# Nanobody swaps against prephenate dehydrogenase

The target was prephenate dehydrogenase from Pseudomonadota, possibly a single domain of it.

Target sequence: MHDSVIDRLNDTLKELYHQAIDADKKLAALRAKGQAKFSAVLREDSDFITHADHFMPYVAELAEELELLSSSSEAEYQALLTRMVHKIQLLATTLGQFMRLD

Starting nanobody, numbered sequentially along the chain: DVQLVESGGGLVQPGGSLRLSCAASGDIVSIIITGWYRQAPGKQRELVATIFAGGGTVYADSVKGRFTISRDNAKNTVYLQMNSLRPEDTAVYYCNAYIRDSSGIIGEYWGQGTLVTVSS

Here is the predicted structure of the unmutated complex.
Amino acid sequence: MHDSVIDRLNDTLKELYHQAIDADKKLAALRAKGQAKFSAVLREDSDFITHADHFMPYVAELAEELELLSSSSEAEYQALLTRMVHKIQLLATTLGQFMRLD
Amino acid sequence: DVQLVESGGGLVQPGGSLRLSCAASGDIVSIIITGWYRQAPGKQRELVATIFAGGGTVYADSVKGRFTISRDNAKNTVYLQMNSLRPEDTAVYYCNAYIRDSSGIIGEYWGQGTLVTVSS
């Protein structure tokens, strides 16, 4: 029923995955120089359950949610999709800002 | 606790094939992302292939068409089939995974590495 939306979300997840690899590499280099000391890369008031000091665990949370979305009831689908899109937008924005600035 | 164990590395001639295995054991509820990385001497570790719980895959350009990542959920094992091997594929290959445990936490795990040598 929602295969084209799921396919597009899969493509987005792959893009976020690549971005997170690059961002986590940059983050590790900054930490080796003592230049990044925060314990979480997203604020605690985000919709993410994850609170991690690098980006890939957040991508993993989204990957799990994509599985839930693909198997969700029609009643649950729109709420899950809406929440997932907001989380994707936050993660993508944060990744972009992080990679543009040191 | 969770452990990842790679196996299947070895010495092979150019054009040959190897199949790597990454077996996960321990406190596993779901395996969400599994990736193969490799590191050649004097080089940085690089992504080779990834499989997501939903079946989606990602491959490095240098291995597309030659390597295939696959999963056996019943055995908690991910495989990397490496065909048409080249000397530049020589590296230590590492398994990496993001796994949800029984407490609900997503953790990151690495295997010990398995050496692949492609040499005539």
């Amino acid at each position: 029923m929602h295969d084209s939306v799921i396919d597009r979300l899969n493509d987005t997840l792959k893009e976020l995955y690549h971005q997170a690899i690059d961002a986590d590499k940059k983050l590790a280099a900054l930490r080796a120089k003592g230049q990044a000391k925060f314990s979480a890369v997203l604020r605690e008031d985000s919709d993410f359950i994850t609170h991690a000091d690098h980006f890939m665990p957040y991508v993993a949370e989204l990957a799990e949610e994509l599985e839930l979305l693909s198997s969700s009831s029609e009643a649950e689908y729109q709420a899950l999709l809406t929440r997932m899109v907001h989380k994707i937008q936050l993660l993508a924005t944060t990744l972009g800002q992080f990679m543009r600035l040191d | 606790d969770v452990q990842l164990v790679e196996s299947g590395g070895g010495l092979v001639q150019p054009g040959g094939s190897l199949r790597l295995s990454c077996a996960a054991s321990g406190d596993i509820v779901s395996i969400i992302i599994t990736g193969w990385y490799r590191q050649a001497p004097g080089k940085q570790r690089e992504l080779v292939a990834t499989i997501f719980a939903g079946g989606g895959t990602v491959y490095a350009d240098s291995v597309k068409g030659r390597f295939t990542i696959s999963r056996d959920n019943a055995k908690n094992t991910v495989y990397l089939q490496m065909n048409s091997l080249r000397p530049e594929d020589t590296a230590v290959y590492y398994c990496n995974a993001y796994i949800r445990d029984s407490s609900g936490i997503i953790g990151e795990y690495w295997g010990q590495g398995t050496l692949v040598t492609v040499s005539s």

All structures and binding effects described here were predicted by computation, not measured in a laboratory.

## Round 1: I33K/F52Y

The I33K/F52Y variant was predicted to perform far worse than the starting design. Binder I33 had rested against target V59 and A60, and binder F52 against target L13 and Y17. The variant could not be placed reliably on the target. Both swaps put polar groups into largely hydrophobic contacts, a plausible cost, although this round could not separate their effects.

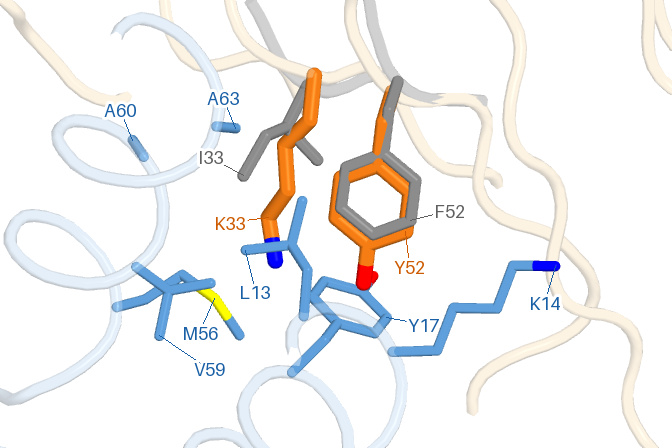
I33K/F52Y laid onto the earlier pose, with old side chains in gray, new ones in orange and target residues, including L13, Y17, V59 and A60, in blue. These views use one predicted model apiece and draw its polar contacts as dashes; only those that persist from model to model count as bonds in the text.

## Round 2: I33T/E108L

With I33T/E108L, the nanobody was a far weaker predicted binder than the starting design. No dependable binding geometry emerged. Threonine offered less hydrocarbon than binder I33 to cover target V59 and A60, and leucine could not make the hydrogen bond from binder E108 to target H54. Either loss may have mattered.

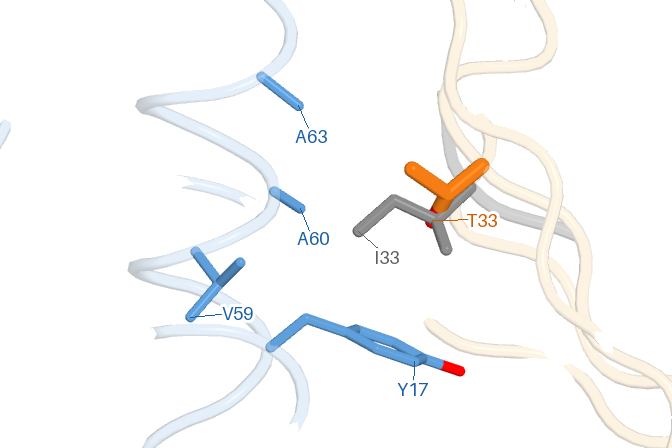
I33T laid onto the earlier pose, beside target Y17, V59, A60 and A63.

## Round 3: I32H/V58Y

I32H/V58Y brought predicted binding down from the starting level. Binder H32 kept the isoleucine's contacts with target A60 and E64 and added a hydrogen bond to the A60 backbone. Binder Y58 lay against target H18, whereas valine had met K14. Binder I33 also gained contact with target Y17, and binder F52 with target K14. These contacts did not explain the decline or tie it to either swap.

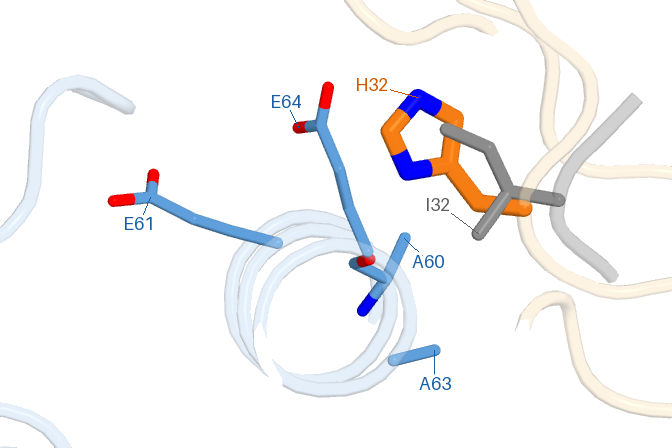
I32H with target A60, E61, A63 and E64.

## Round 4: G54L

The predicted effect of G54L was a decrease in binding from the starting design. Binder G54 had only grazed target E67, while leucine reached both L66 and E67, and binder I33 picked up target A63. However, binder F52 lost target L13, and binder T57 lost its backbone hydrogen bond to target K14. Making room for leucine may have shifted CDR2 away from more useful contacts.

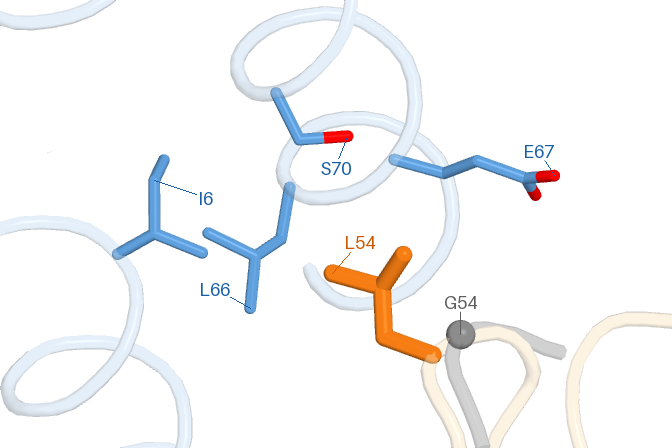
G54L with target I6, L66, E67 and S70.

## Round 5: F52Y

The F52Y variant performed far worse in the prediction than the starting design. Where binder F52 had sat against target L13 and Y17, one added hydroxyl left the complex without a trustworthy model. The site probably lacked either room or a hydrogen-bond partner for that group. This swap alone could have accounted for round 1, leaving the effect of I33K unknown.

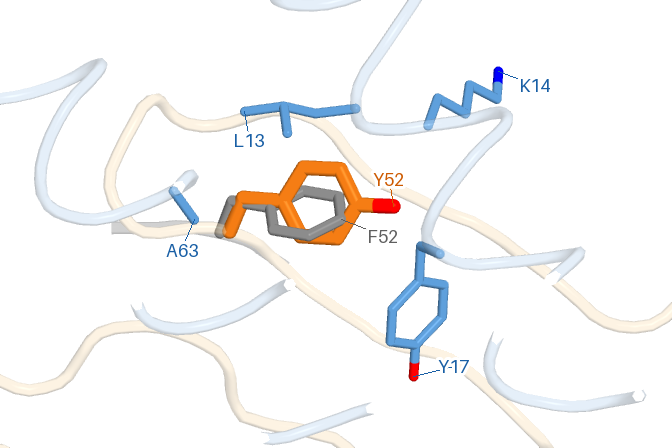
F52Y with target L13, K14, Y17 and A63.

## Round 6: I32T/F52N

The nanobody carrying I32T/F52N was expected to bind far more weakly than the starting design. Smaller polar residues replaced binder I32, which had covered target A60 and E64, and binder F52, which had covered target L13 and Y17. The variant's placement was uncertain. Given round 5, losing the phenyl ring was a likely cause, though I32T may have contributed.

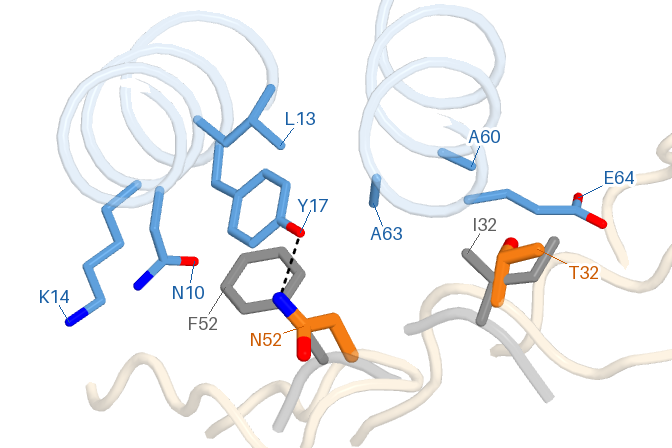
I32T/F52N with target residues including L13, Y17, A60 and E64.

## Round 7: Y98N

Y98N left predicted binding about level with the starting design. In CDR3, binder Y98 had spanned target M56, P57 and A60, while asparagine reached only A60. Target Y17 gained contact with binder I33 and lost it with binder L47. The aromatic ring at position 98 therefore seemed dispensable, but the swap offered no advantage and was not kept.

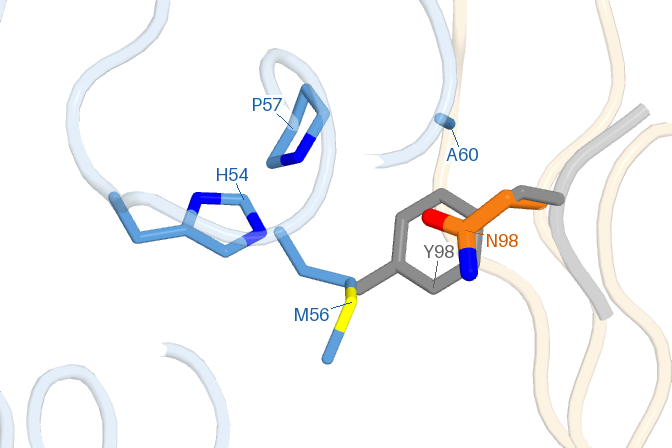
Y98N with target H54, M56, P57 and A60.

## Round 8: I32L/Y98R

For I32L/Y98R, the computed change in binding was a large decrease from the starting design. Binder I32 had contacted target A60 and E64, and binder Y98 target M56, P57 and A60, but the variant gave no reliable complex. Leucine preserved hydrophobic character, whereas arginine brought a charge to a nonpolar patch. That made Y98R the likelier cause on chemical grounds, although it was not tested alone.

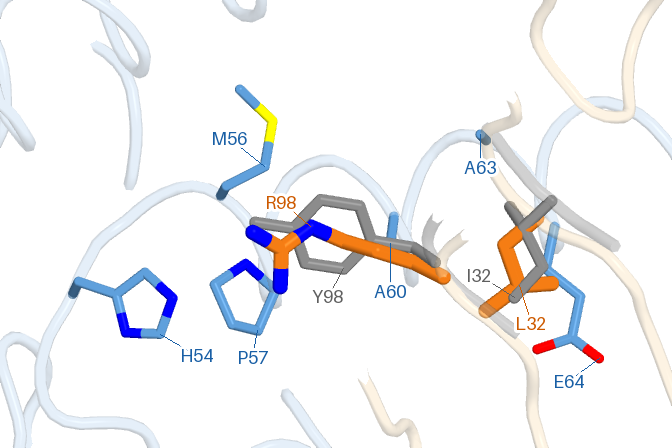
I32L/Y98R with target residues including M56, P57, A60 and E64.

## Round 9: V58I/S103R

The V58I/S103R variant was predicted to perform better than the starting design. Binder I58 retained valine's contact with target K14 and extended to Y17, which binder I33 now also touched. Neither serine nor arginine at binder position 103 made a lasting target contact. Fuller hydrophobic coverage of target Y17 was a plausible explanation, but an indirect effect of S103R could not be excluded. Both swaps were carried forward in the best design so far.

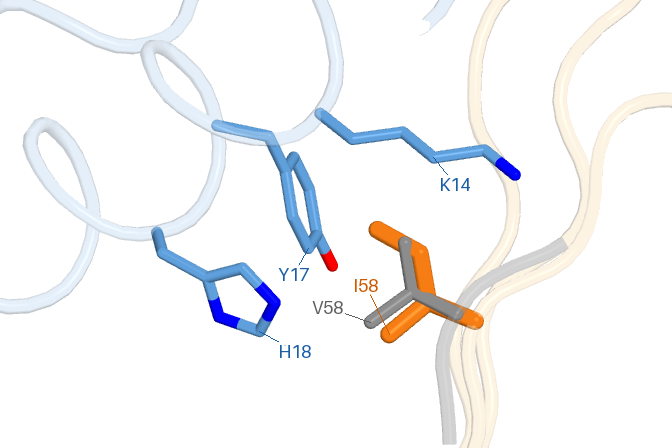
V58I with target K14, Y17 and H18.

## Round 10: A53R/G54A

With A53R/G54A, predicted binding was comparable to that of the best design so far. Binder A53 and G54 had each just brushed target E67. The new arginine lay against E67 and formed a salt bridge with it, while binder A54 remained marginal. An exposed ion pair competes with water, which may explain the lack of gain. Neither swap was kept.

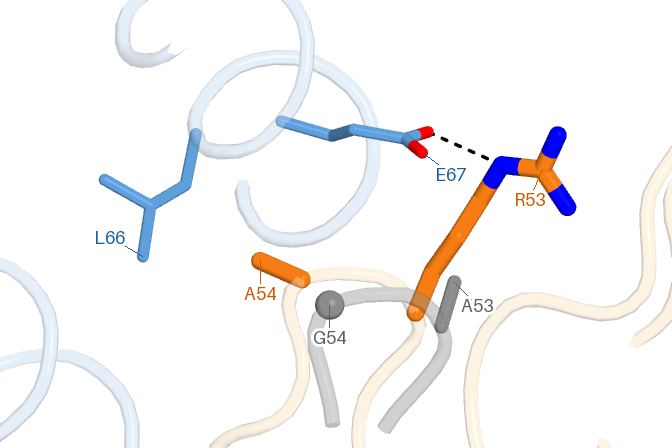
A53R/G54A with target L66 and E67.

## Round 11: F52S/Y98D

F52S/Y98D sent predicted binding far below that of the best design so far. Serine removed the binder ring that had met target L13 and Y17, and aspartate put a negative charge where binder Y98 had met target M56 and P57. No convincing bound arrangement was found. Both swaps plausibly disrupted nonpolar contacts, in unknown proportions.

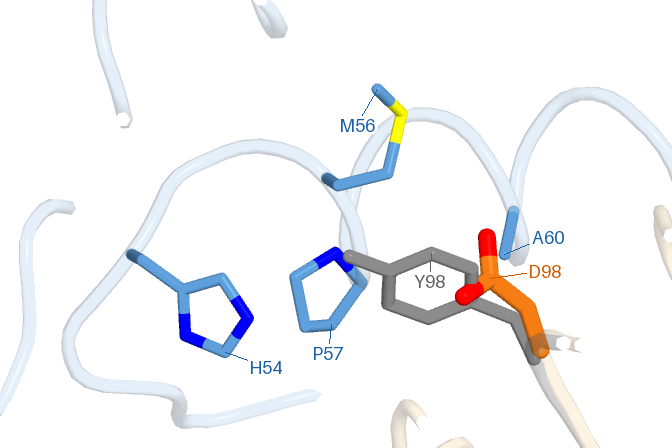
Y98D laid onto the earlier pose, beside target H54, M56, P57 and A60.

## Round 12: I106M

I106M produced essentially no change in predicted binding from the best design so far. Binder I106 had touched target A60 and E61, and methionine kept only A60. Binder I32 and I33 gained target A63, and binder A53 gained target E67, while a hydrogen bond from binder S30 to target E64 disappeared. The gains and losses may have balanced, and isoleucine stayed.

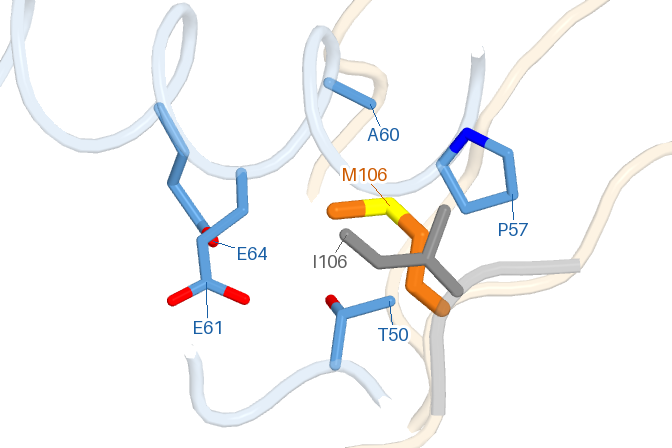
I106M with target residues including P57, A60, E61 and E64.

## Round 13: T50L

The T50L variant was predicted to perform far worse than the best design so far. Binder T50 had both pressed against target Y17 and hydrogen-bonded to it. With leucine, the nanobody had no well-defined position on the target. The missing hydroxyl, the extra bulk or both probably disturbed the fit around that tyrosine.

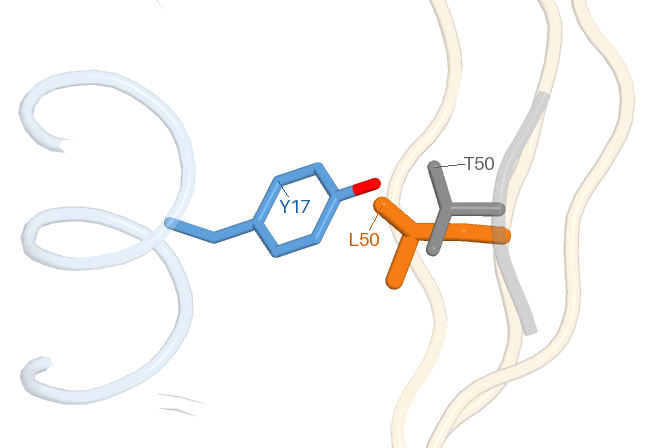
Binder swap T50L with target Y17.

## Round 14: I32N/T57Y

The nanobody with I32N/T57Y was a weaker predicted binder than the best design so far. Binder N32 still contacted target A60 and E64 and added a hydrogen bond to the A60 backbone. Binder Y57 preserved threonine's backbone hydrogen bond to target K14. Binder F52 gained target K14, binder A53 gained target E67, and binder G56 formed a backbone hydrogen bond with target N10.

The added contacts did not account for the result. As in round 3, a polar residue at binder position 32 accompanied a decline, but neither round isolated it.

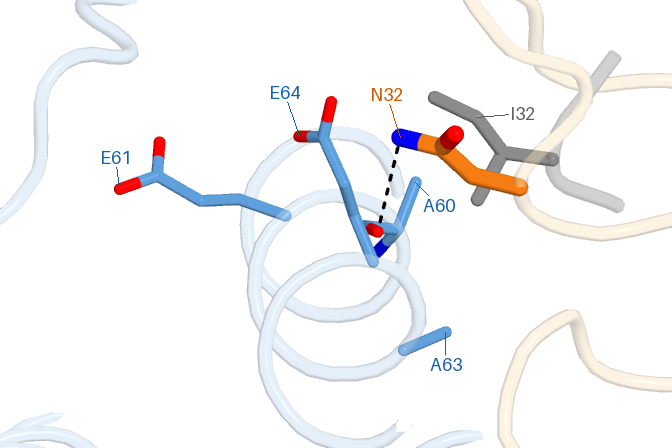
I32N with target A60, E61, A63 and E64.

## Round 15: T50E/I58E

T50E/I58E lowered computed binding sharply relative to the best design so far. Binder T50 had hydrogen-bonded to target Y17, and binder I58 had lain across target K14 and Y17. The variant could not be positioned with any certainty. Two carboxylates near the tyrosine ring were probably costly to strip of water, despite the nearby lysine.

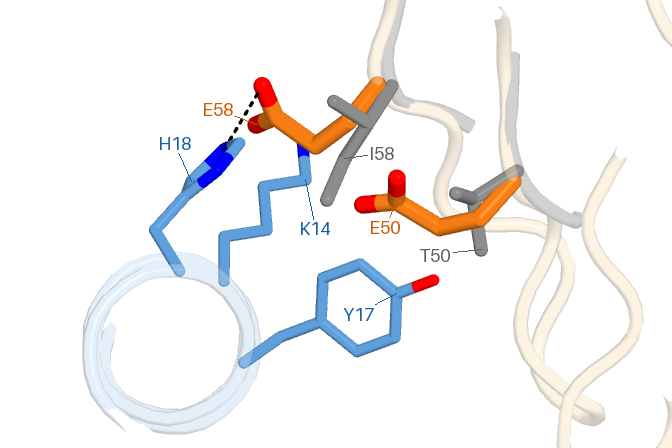
T50E/I58E with target K14, Y17 and H18.

## Round 16: I58P

The modelled effect of I58P was a decrease in binding from the best design so far. Binder I58 had reached target K14 and Y17, whereas proline made no consistent contact. That loss supported a useful role for the isoleucine, although proline may also have strained the local backbone.

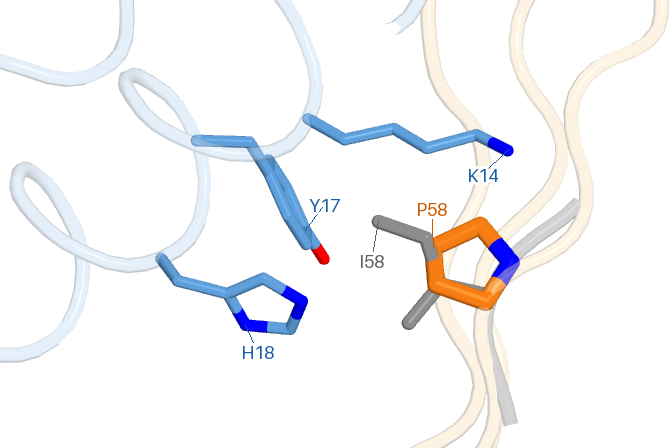
I58P with target K14, Y17 and H18.

## Round 17: I32L

The I32L variant was predicted to perform better than the best design so far. Binder L32 contacted target A60 and E64, as isoleucine had. Elsewhere, binder F52 gained target K14 and A63, and binder I106 gained target P57, while binder S30 lost its hydrogen bond to target E64. Leucine's different branching may have let the surrounding interface settle more closely. The swap was kept, and its result pointed further toward Y98R as the problem in round 8.

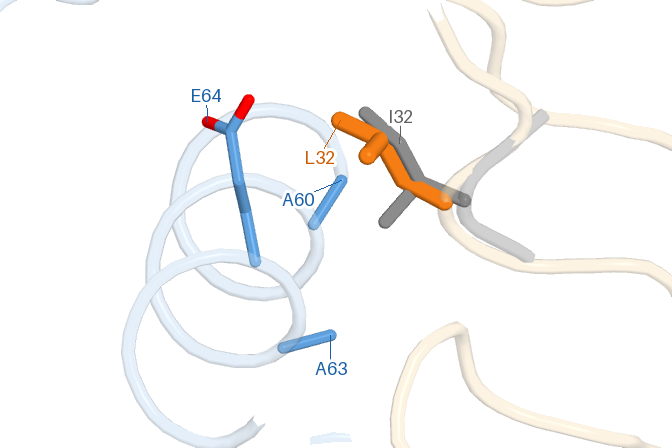
I32L with target A60, A63 and E64.

## The I32L/V58I/S103R design

The best design overall carried I32L/V58I/S103R. It was predicted to bind far better than the starting nanobody, and its interface was modelled with confidence.

Final sequence: DVQLVESGGGLVQPGGSLRLSCAASGDIVSILITGWYRQAPGKQRELVATIFAGGGTIYADSVKGRFTISRDNAKNTVYLQMNSLRPEDTAVYYCNAYIRDSRGIIGEYWGQGTLVTVSS

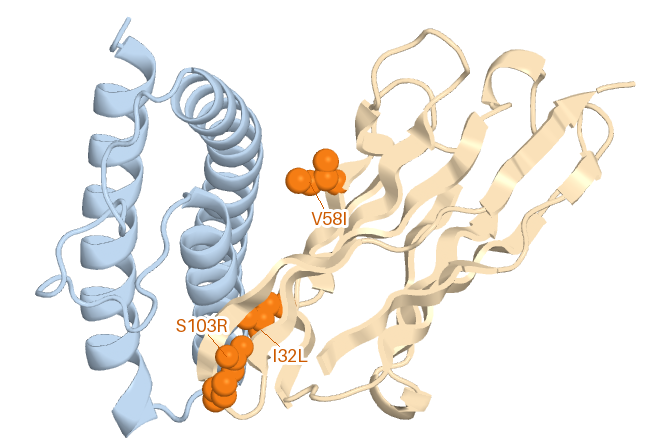
The whole final complex, with the target in pale blue, the binder in pale orange and the I32L/V58I/S103R side chains as orange spheres.

## What this target wanted from a binder

The predictions favored a close, mostly hydrophobic fit around target Y17 and the helical surface near target A60. Binder I33, L47, F52 and I58 surrounded the tyrosine, while binder Y37 and T50 hydrogen-bonded to it. Phenylalanine at binder position 52 and the small, hydroxyl-bearing threonine at 50 were the clearest preferences, since F52Y and T50L each caused a large predicted loss alone. Isoleucine was the best residue tried at binder position 58, although it arrived together with S103R.

Around target A60, the predictions favored aliphatic binder side chains: leucine at 32, isoleucine at 33 (only ever changed in paired swaps), and isoleucine or methionine at 106. Binder position 98 accepted tyrosine or asparagine, while charged residues there appeared only in pairs that fared far worse. The final interface also retained the salt bridge from binder R100 to target E64, which was never varied, and the backbone hydrogen bond from binder T57 to target K14.

The predictions argued against charges in the nonpolar contacts, a bulky leucine at binder position 54 and proline at 58. Variants that added hydrogen bonds or a salt bridge brought no gain. At the interface, the favored changes were small adjustments to the shape of hydrophobic side chains that already touched the target.